Client: The target is a HEAT repeat domain-containing protein from Ignavibacteriota: MGHKNDSKLIAEMIQMTKDSEEGGTEEIRNRLEGYLEKESFRVGRYAAITLGKLRMHESLPALLRACSVPELQEVALHSLRLIDGGNIEGTTAKLLREGPESLRREAILTIEKRGIESPEIEAELRKAAGSGEGVSSRMAEQALKRLRNKSYS

The starting design is a minibinder of 63 residues: MPLTPEEKEKLIRAFLENFEREFPRLIRRVRKTGDPREAIELIEDFAKDQYFEIKTVLEMLRG

Co-folded model of the target and the binder:
Amino acid sequence: MGHKNDSKLIAEMIQMTKDSEEGGTEEIRNRLEGYLEKESFRVGRYAAITLGKLRMHESLPALLRACSVPELQEVALHSLRLIDGGNIEGTTAKLLREGPESLRREAILTIEKRGIESPEIEAELRKAAGSGEGVSSRMAEQALKRLRNKSYS
Amino acid sequence: MPLTPEEKEKLIRAFLENFEREFPRLIRRVRKTGDPREAIELIEDFAKDQYFEIKTVLEMLRG
């Protein structure tokens, strides 16, 4: 049952990319997000790839959540980069600025793991640290300290 | 439940048809860029896509 279901869903996702290089319908996006979050990690991996190939910008939060799942983290980060035109800095800055607490934490972890450095990221980290709200505020403060230490070297 | 031979053959065919469509697109994009750094990024992105796709397909065929 599991393998036959996975194969069916993977074949469907391969077909979704056949006719388009840009974002599909909201229905396709909702189905892919469901596959990413609720199906096996094999299906989820393919869903992340498909979201990236279709440039599903509305799915950036779902892909960032997938970054906290070890089996999906690498493919999710790859697809985030594809969607944002190879500028993951802009994606994480947007989530820091506009995302809920859980996604702000994921964005900060991504910044630290990838070593992302830009004026935009630094500005958003300062705003998050200054808010004083939640674990993400403390995480942002720590990230800023690492950036300042690096600038002295 | 493992895939039947027919289901495996269908999955392989779908994957191969998709690769045959995508690889020429990569070639055209790389030739069009004129910028070696952009070309490297395009090739690396394609290689990562293929890595994840092939890994998943092989897992399904072996299971």

Where does it sit?

Consultant: It lays two helices across a mostly helical surface. Helix 1 faces the target's Ile14, Thr17, Lys18 and Glu21, while helix 2 runs past the target's Arg42, Arg45, Tyr46, Ile49, Lys53 and His78. All structures and outcomes here come from computation, and none has been measured.

Client: What does E22D do?

Consultant: It is predicted to impair binding. The binder's Glu22, in helix 1, forms a salt bridge with the target's Lys53, whereas the variant has no reliable placement on the target. Aspartate keeps the charge but is one carbon shorter, so reach may matter. The starting design remains the parent sequence.

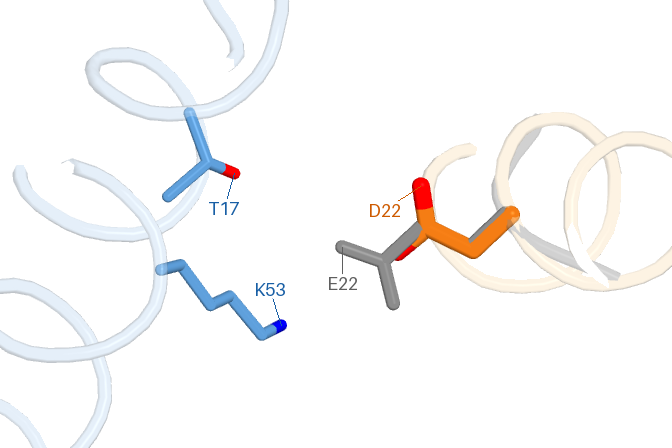
E22D overlaid on the earlier pose near the target's Thr17 and Lys53, with the old side chain gray, the new one orange and target residues blue. Only one of the repeated predictions is pictured each time, with dashes for its possible hydrogen bonds; the text follows the consensus of the predictions, so the two can differ.

Client: And E7W+E22D+K55W?

Consultant: This combination is predicted to impair binding and is dropped. In the parent sequence, Glu7 rests against the target's Lys4, and Lys55 sits near the like-charged target Arg45. The variant's position is uncertain, so the tryptophans cannot be judged, except that they fail to rescue a design carrying Asp22.

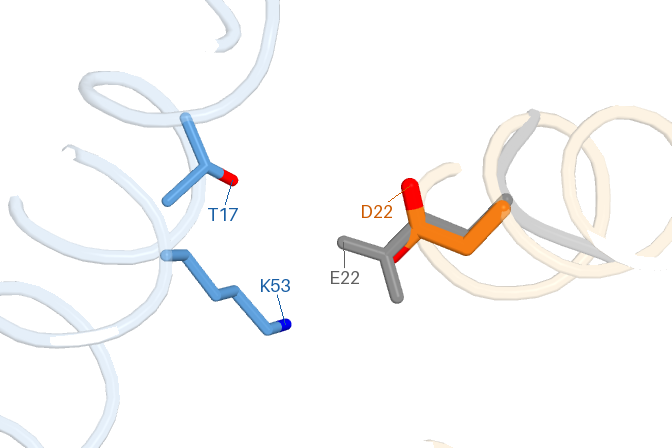
E22D in the combined variant, superimposed on the earlier pose beside the target's Thr17 and Lys53.

Client: What about K48S?

Consultant: It is predicted to impair binding, so Lys48 stays. That helix 2 side chain lies against the target's His78, and no dependable pose emerges with serine. Losing the long chain may cost useful packing in this background.

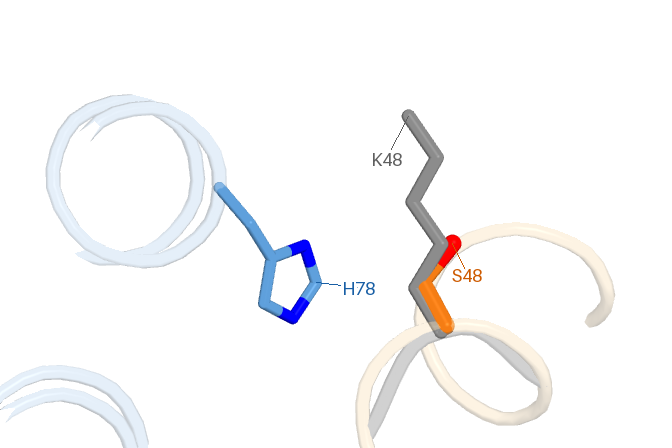
K48S laid onto the earlier pose next to the target's His78.

Client: How does P2S+R25K+F52K fare?

Consultant: It is predicted to impair binding severely and is discarded. The binder's Pro2 has no consistent contact, Arg25 pairs with the target's Glu21, and Phe52 nestles among the target's Ile49, Glu74, Val75 and His78. The variant cannot be placed with confidence. Trading a well-packed ring for a charged chain is a plausible cause, though it is not isolated.

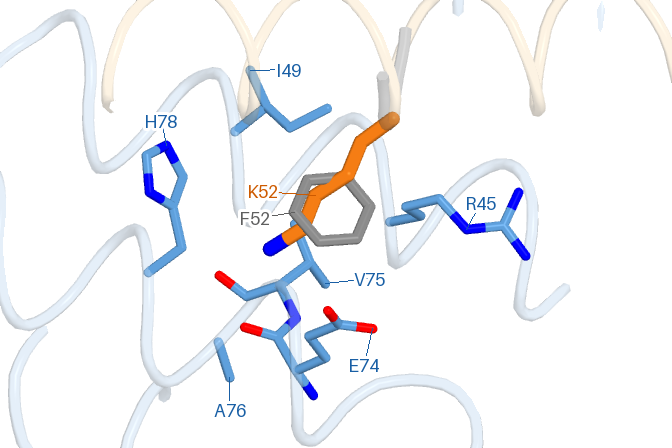
F52K overlaid on the earlier pose among the target's Arg45, Ile49, Glu74, Val75, Ala76 and His78.

Client: What happens with M1D+F52Y+T56V?

Consultant: This variant is predicted to improve binding and becomes the parent sequence. Where the binder's Met1 only grazes the target, Asp1 hydrogen-bonds to the backbone of the target's Gly2 and His3 and leans on its Lys4. Tyr52 keeps the ring's packing and adds a hydrogen bond to the target's Glu74. Val56 gives up threonine's hydrogen bond to the target's Arg45, but touches the target's Ile10 as well as Arg42 and Tyr46. Any of these could outweigh the loss of a salt bridge between the binder's Asp45 and the target's Arg81.

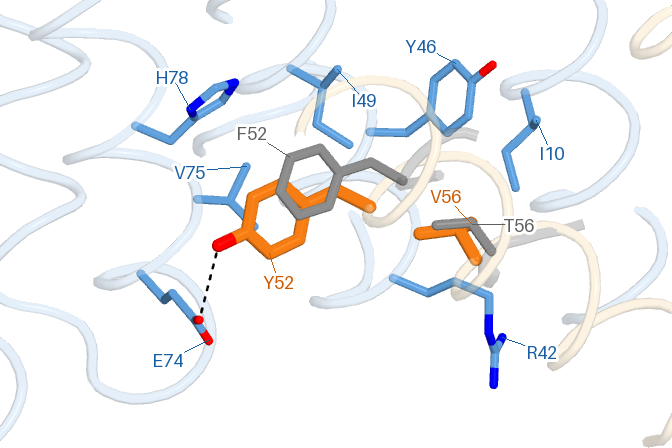
F52Y and T56V with the target's Ile10, Arg42, Tyr46, Ile49, Glu74, Val75 and His78.

Client: And R21Y?

Consultant: It is predicted to improve binding greatly and is carried forward. In helix 1, Arg21 hydrogen-bonds to the target's Thr17, pairs with its Glu21 and lies along its Lys18. Tyrosine still meets that lysine and hydrogen-bonds to that glutamate, while the binder's Phe15 and Glu22 gain packing on the target's Ile14 and Thr17, respectively. A neutral ring probably suits the lysine's neighborhood better than another positive charge.

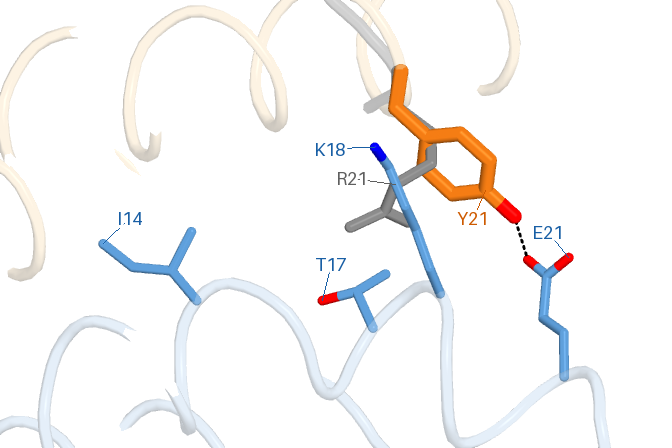
R21Y beside the target's Ile14, Thr17, Lys18 and Glu21.

Client: What does V57N bring?

Consultant: It is predicted to impair binding, so valine stays. The binder's Val57 only brushes the target's Tyr46, and asparagine merely skims that residue and Ile10. Elsewhere, the binder's Phe15 and Val56 lose hydrophobic contacts, and Glu59 loses its salt bridge to the target's Arg42. Asparagine, which is polar and a poor helix former, may unsettle helix 2.

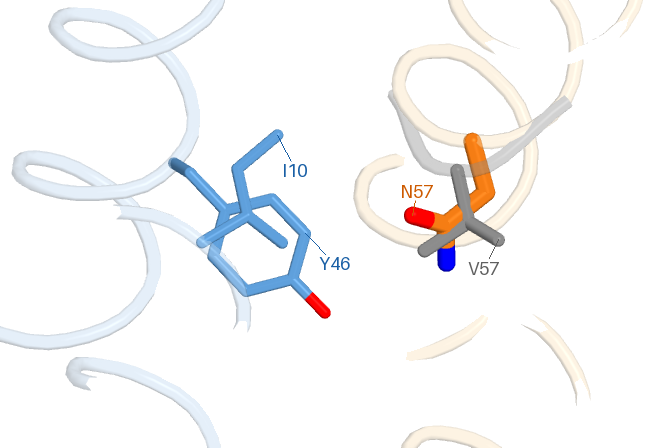
V57N near the target's Ile10 and Tyr46.

Client: How about M60L?

Consultant: Predicted binding is essentially unchanged, and the parent sequence keeps methionine. Near the end of helix 2, Met60 fits among the target's His3, Asp6, Ser7, Ile10 and Arg42. Leucine reaches all but Ile10, which suggests that either hydrophobic chain serves.

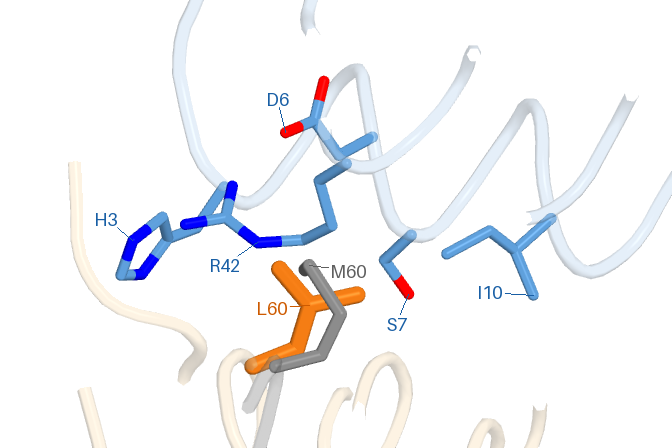
M60L among the target's His3, Asp6, Ser7, Ile10 and Arg42.

Client: What comes of D49T?

Consultant: This replacement is predicted to improve binding and joins the parent sequence. Like aspartate, the binder's Thr49 rests against the target's Lys53 and hydrogen-bonds to its His78, so these contacts do not explain the gain. Possibly a neutral side chain is easier to shield from water here.

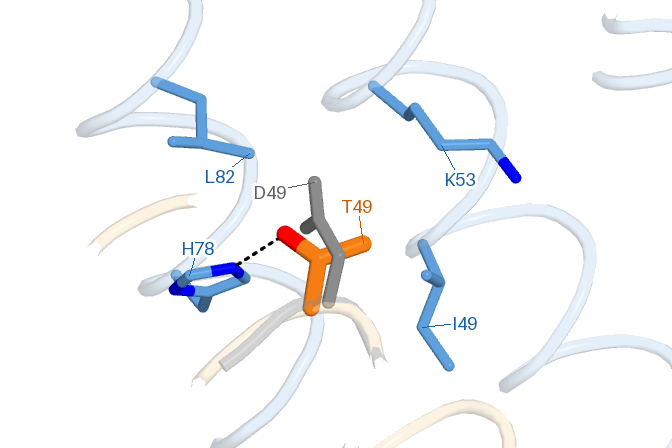
D49T with the target's Ile49, Lys53, His78 and Leu82.

Client: And N18D+K48E+Y52I?

Consultant: Together they are predicted to impair binding sharply, and none is kept. In the parent sequence, Asn18 touches the target's Ile14, Lys48 lies on the target's His78, and Tyr52 supplies its packing and hydrogen bond. The variant has no trustworthy pose. Glu48 might seem to suit the target's nearby Arg81 and Lys113, but any benefit is hidden. Losing the ring at 52 is again a suspect, though the blame cannot be divided.

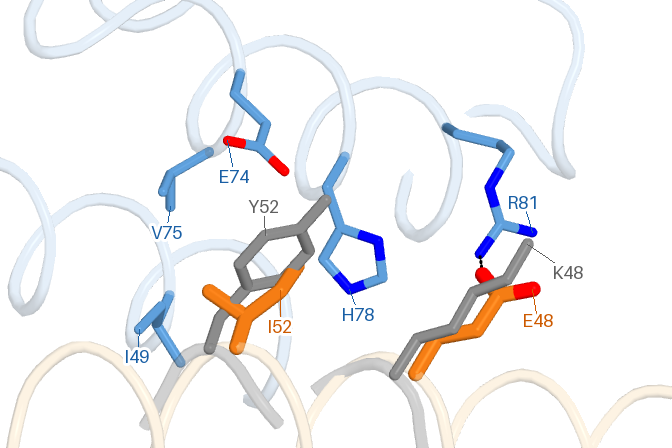
Y52I and K48E with the target's Ile49, Glu74, Val75, His78 and Arg81.

Client: What about A14G+Y21F+E22Q?

Consultant: This variant is predicted to impair binding and is set aside. The binder's Gly14 loses most of alanine's contact with the target's Ile14. Phe21, lacking a hydroxyl, cannot hydrogen-bond to the target's Glu21 and shifts toward its Asp19 and Ser20. Gln22 bonds to the backbone of the target's Thr17 but forfeits the salt bridge to its Lys53. Each loss could contribute, despite a new salt bridge between the binder's Glu17 and the target's Lys18.

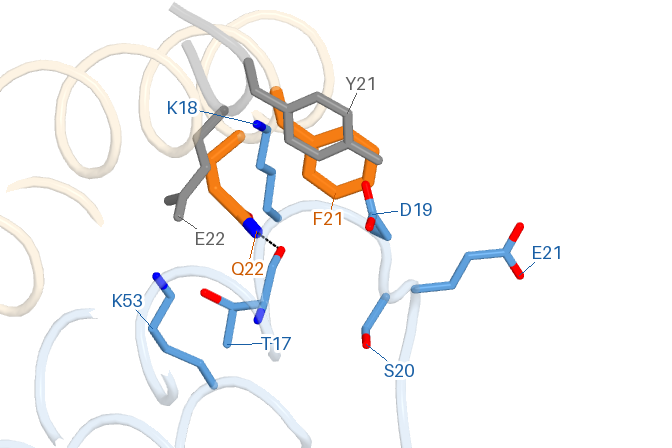
Y21F and E22Q beside the target's Thr17, Lys18, Asp19, Ser20, Glu21 and Lys53.

Client: How does A14L+K48S+E53L turn out?

Consultant: It is predicted to improve binding and becomes the parent sequence. The binder's Leu14 extends alanine's contact with the target's Ile14 to its Ala11. Leu53 gives up glutamate's salt bridge to the target's Lys53 but still packs against the target's Tyr46 and Ile49, a patch likely to suit a hydrocarbon chain. Ser48 hydrogen-bonds to the target's His78 as Thr49 loses that bond, and it removes a positive charge near the target's Arg81 and Lys113. The binder's Glu41 and Asp45 gain salt bridges to the target's Lys113 and Arg55, respectively.

Since K48S alone is predicted to impair binding in the starting design, serine either depends on its surroundings or is carried by the leucines.

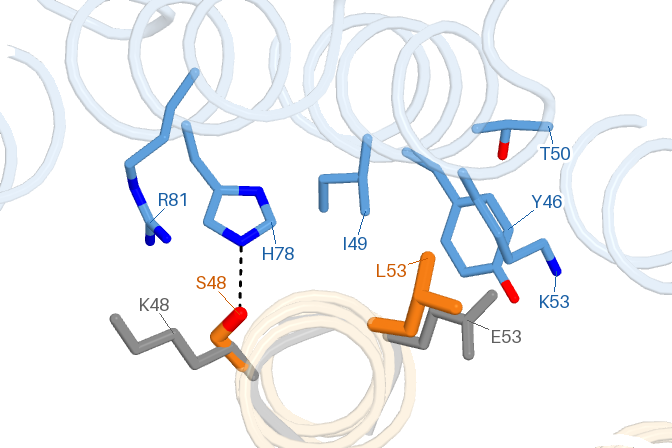
E53L and K48S with the target's Tyr46, Ile49, Thr50, Lys53, His78 and Arg81.

Client: What does E7R+D45F+L53I do?

Consultant: It is predicted to impair binding heavily and is dropped, with no clear pose to inspect. In the parent sequence, Glu7 pairs with the target's Lys4, Asp45 with the target's Arg55 and Lys113, and Leu53 covers the target's Tyr46 and Ile49. Removing these acids from a basic surface may be costly, and isoleucine may fit less well than leucine.

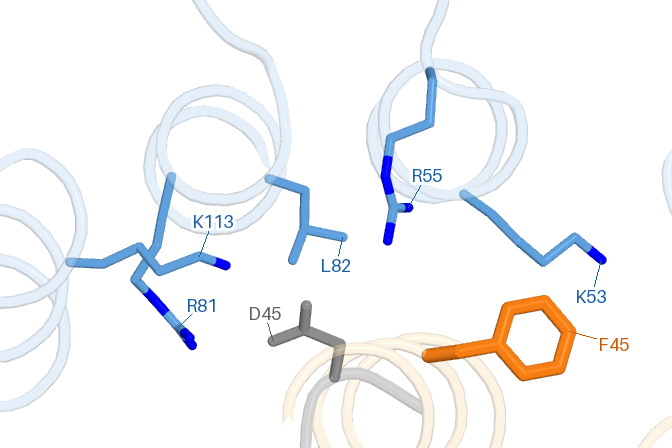
D45F superimposed on the earlier pose near the target's Lys53, Arg55, Arg81, Leu82 and Lys113.

Client: And E7P+L14F+L53Q?

Consultant: These replacements are predicted to impair binding, leaving the parent sequence as it is. The binder's Pro7 loses the salt bridge to the target's Lys4 and may distort helix 1. Phe14 touches the target's Ala11 and Gln15 but leaves its Ile14. Gln53 keeps leucine's packing partners and adds a hydrogen bond to the target's Tyr46, yet the combination still loses ground.

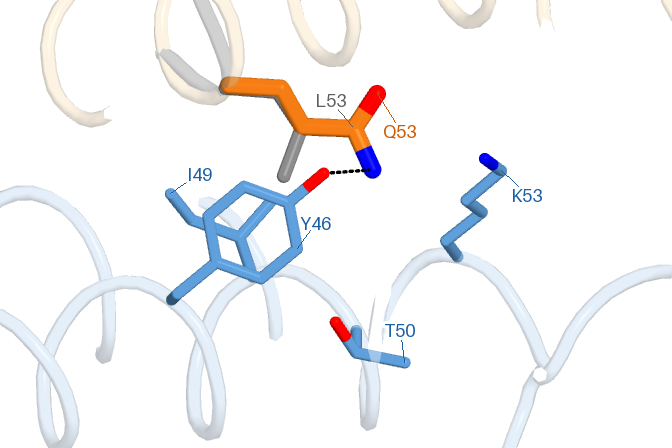
L53Q beside the target's Tyr46, Ile49, Thr50 and Lys53.

Client: What happens with L14E+L53V+E59R?

Consultant: The variant is predicted to impair binding and is not kept. The binder's Glu14 scarcely reaches the target's Ala11 and Ile14, where leucine packs. The shorter Val53 holds the target's Tyr46 but misses its Ile49. Arg59 trades salt bridges with the target's Arg42 and Arg45 for a like charge near the latter. Thinner packing and repulsion could both matter.

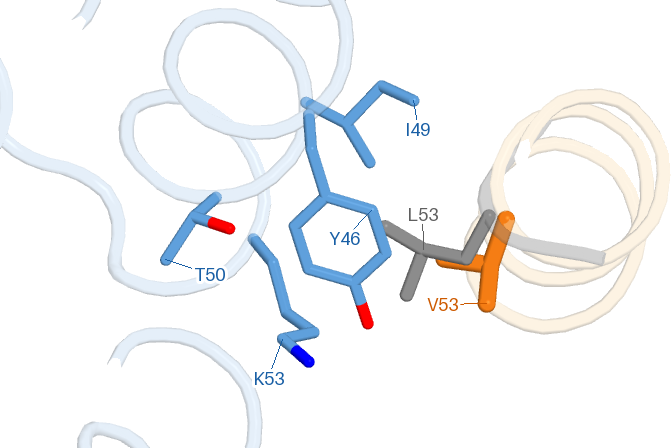
L53V beside the target's Tyr46, Ile49, Thr50 and Lys53.

Client: How about N18M?

Consultant: It makes little difference to predicted binding, so Asn18 stays in the binder. Methionine keeps the contact with the target's Ile14 and adds its Gln15, while the binder's Glu22 loses packing against the target's Lys53. These changes may offset each other.

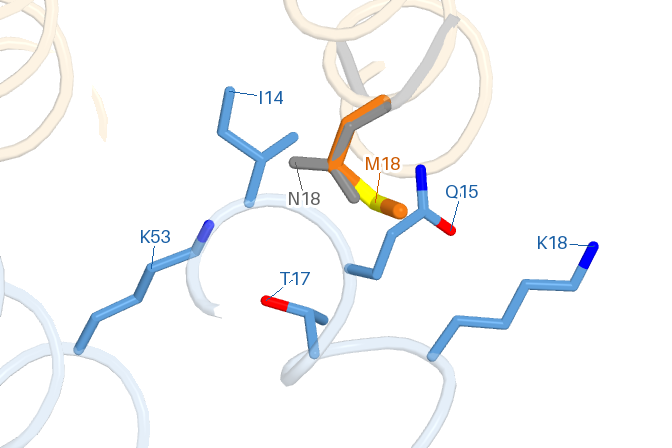
N18M near the target's Ile14, Gln15, Thr17, Lys18 and Lys53.

Client: And D1E?

Consultant: Predicted binding holds about steady, and aspartate is retained. Both acids lean on the target's Lys4 from the binder's terminal loop, where flexibility probably accommodates either length.

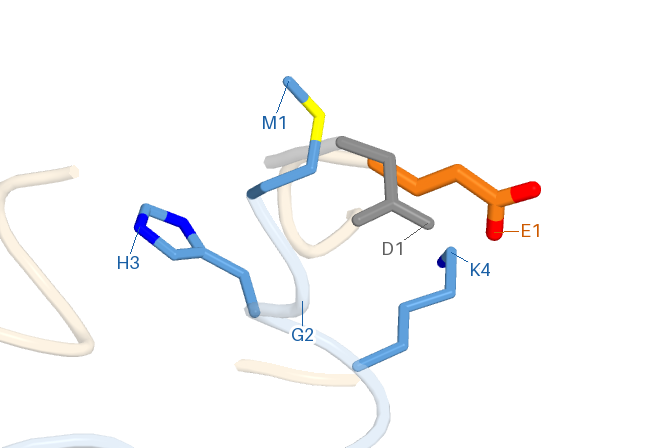
D1E beside the target's Met1, Gly2, His3 and Lys4.

Client: What about T49V?

Consultant: It is predicted to leave binding much the same, and Thr49 stays. Both similarly shaped side chains rest against the target's Lys53. Threonine has no hydrogen bond to the target in this parent sequence, which may be why its hydroxyl is dispensable.

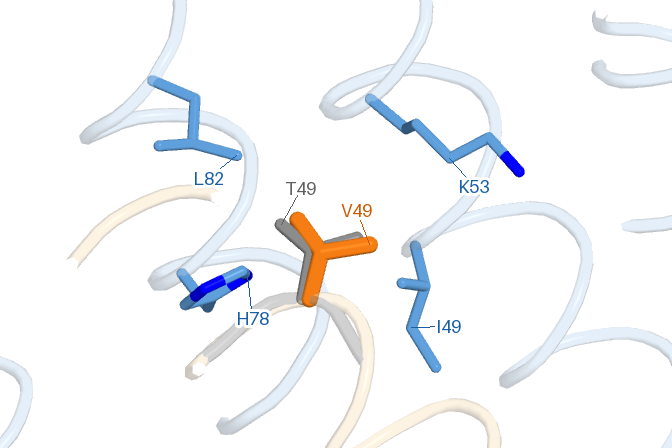
T49V with the target's Ile49, Lys53, His78 and Leu82.

Client: What does D45V do?

Consultant: It is predicted to impair binding and is dropped. Valine preserves aspartate's packing on the target's Leu82 but cannot form its salt bridges to the target's Arg55 and Lys113. The binder's Ser48 also loses the target's His78, although Thr49 regains a hydrogen bond there. Together with the phenylalanine variant, this suggests that the charge at 45 matters.

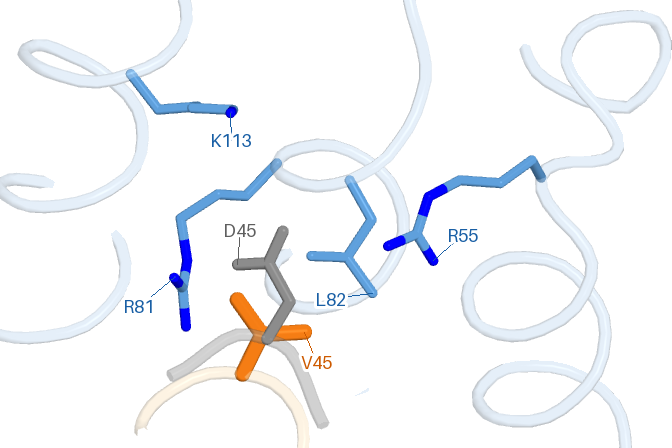
D45V among the target's Arg55, Arg81, Leu82 and Lys113.

Client: Which design is best overall?

Consultant: The one carrying M1D+A14L+R21Y+K48S+D49T+F52Y+E53L+T56V, which has a confidently modelled interface and is predicted to bind far better than the starting design.

Its sequence is: DPLTPEEKEKLIRLFLENFEYEFPRLIRRVRKTGDPREAIELIEDFASTQYYLIKVVLEMLRG

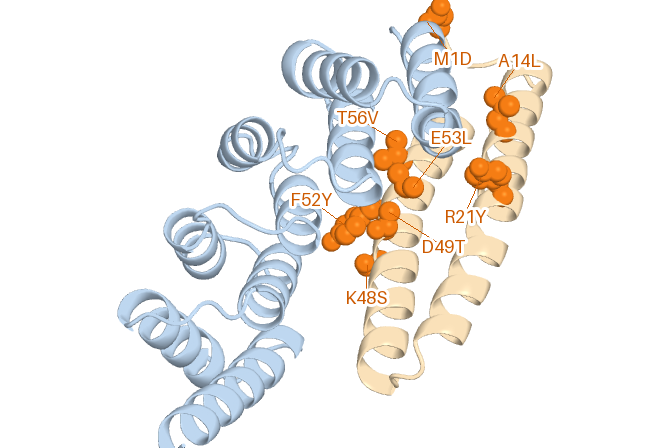
The whole final complex, with the target pale blue, the binder pale orange and side chains that differ from the start as orange spheres.

Client: So what does this target want from a binder?

Consultant: The predictions favor hydrophobic packing bordered by well-placed acids. On binder helix 1, they favor Tyr21 against the target's Lys18 and Glu21, Glu22 reaching the target's Lys53, and probably Leu14 over the target's Ala11 and Ile14.

On helix 2, they favor Asp45 by the target's Arg55 and Lys113, and a neutral threonine or valine at 49. Evidence from combined replacements also points to an aromatic ring at 52 beside the target's Ile49, Glu74 and His78, Leu53 and Val56 around the target's Tyr46, and Glu59 facing the target's Arg42 and Arg45. Methionine or leucine serves at 60, binder positions 1 and 18 allow some variation, and the value of Ser48 remains uncertain.

The predictions argue against shortening Glu22, putting a hydrophobic residue at 45 or placing asparagine at 57. More tentatively, they disfavor losing the ring at 52 or stripping the acids at 7 and 59 that face this target's basic residues.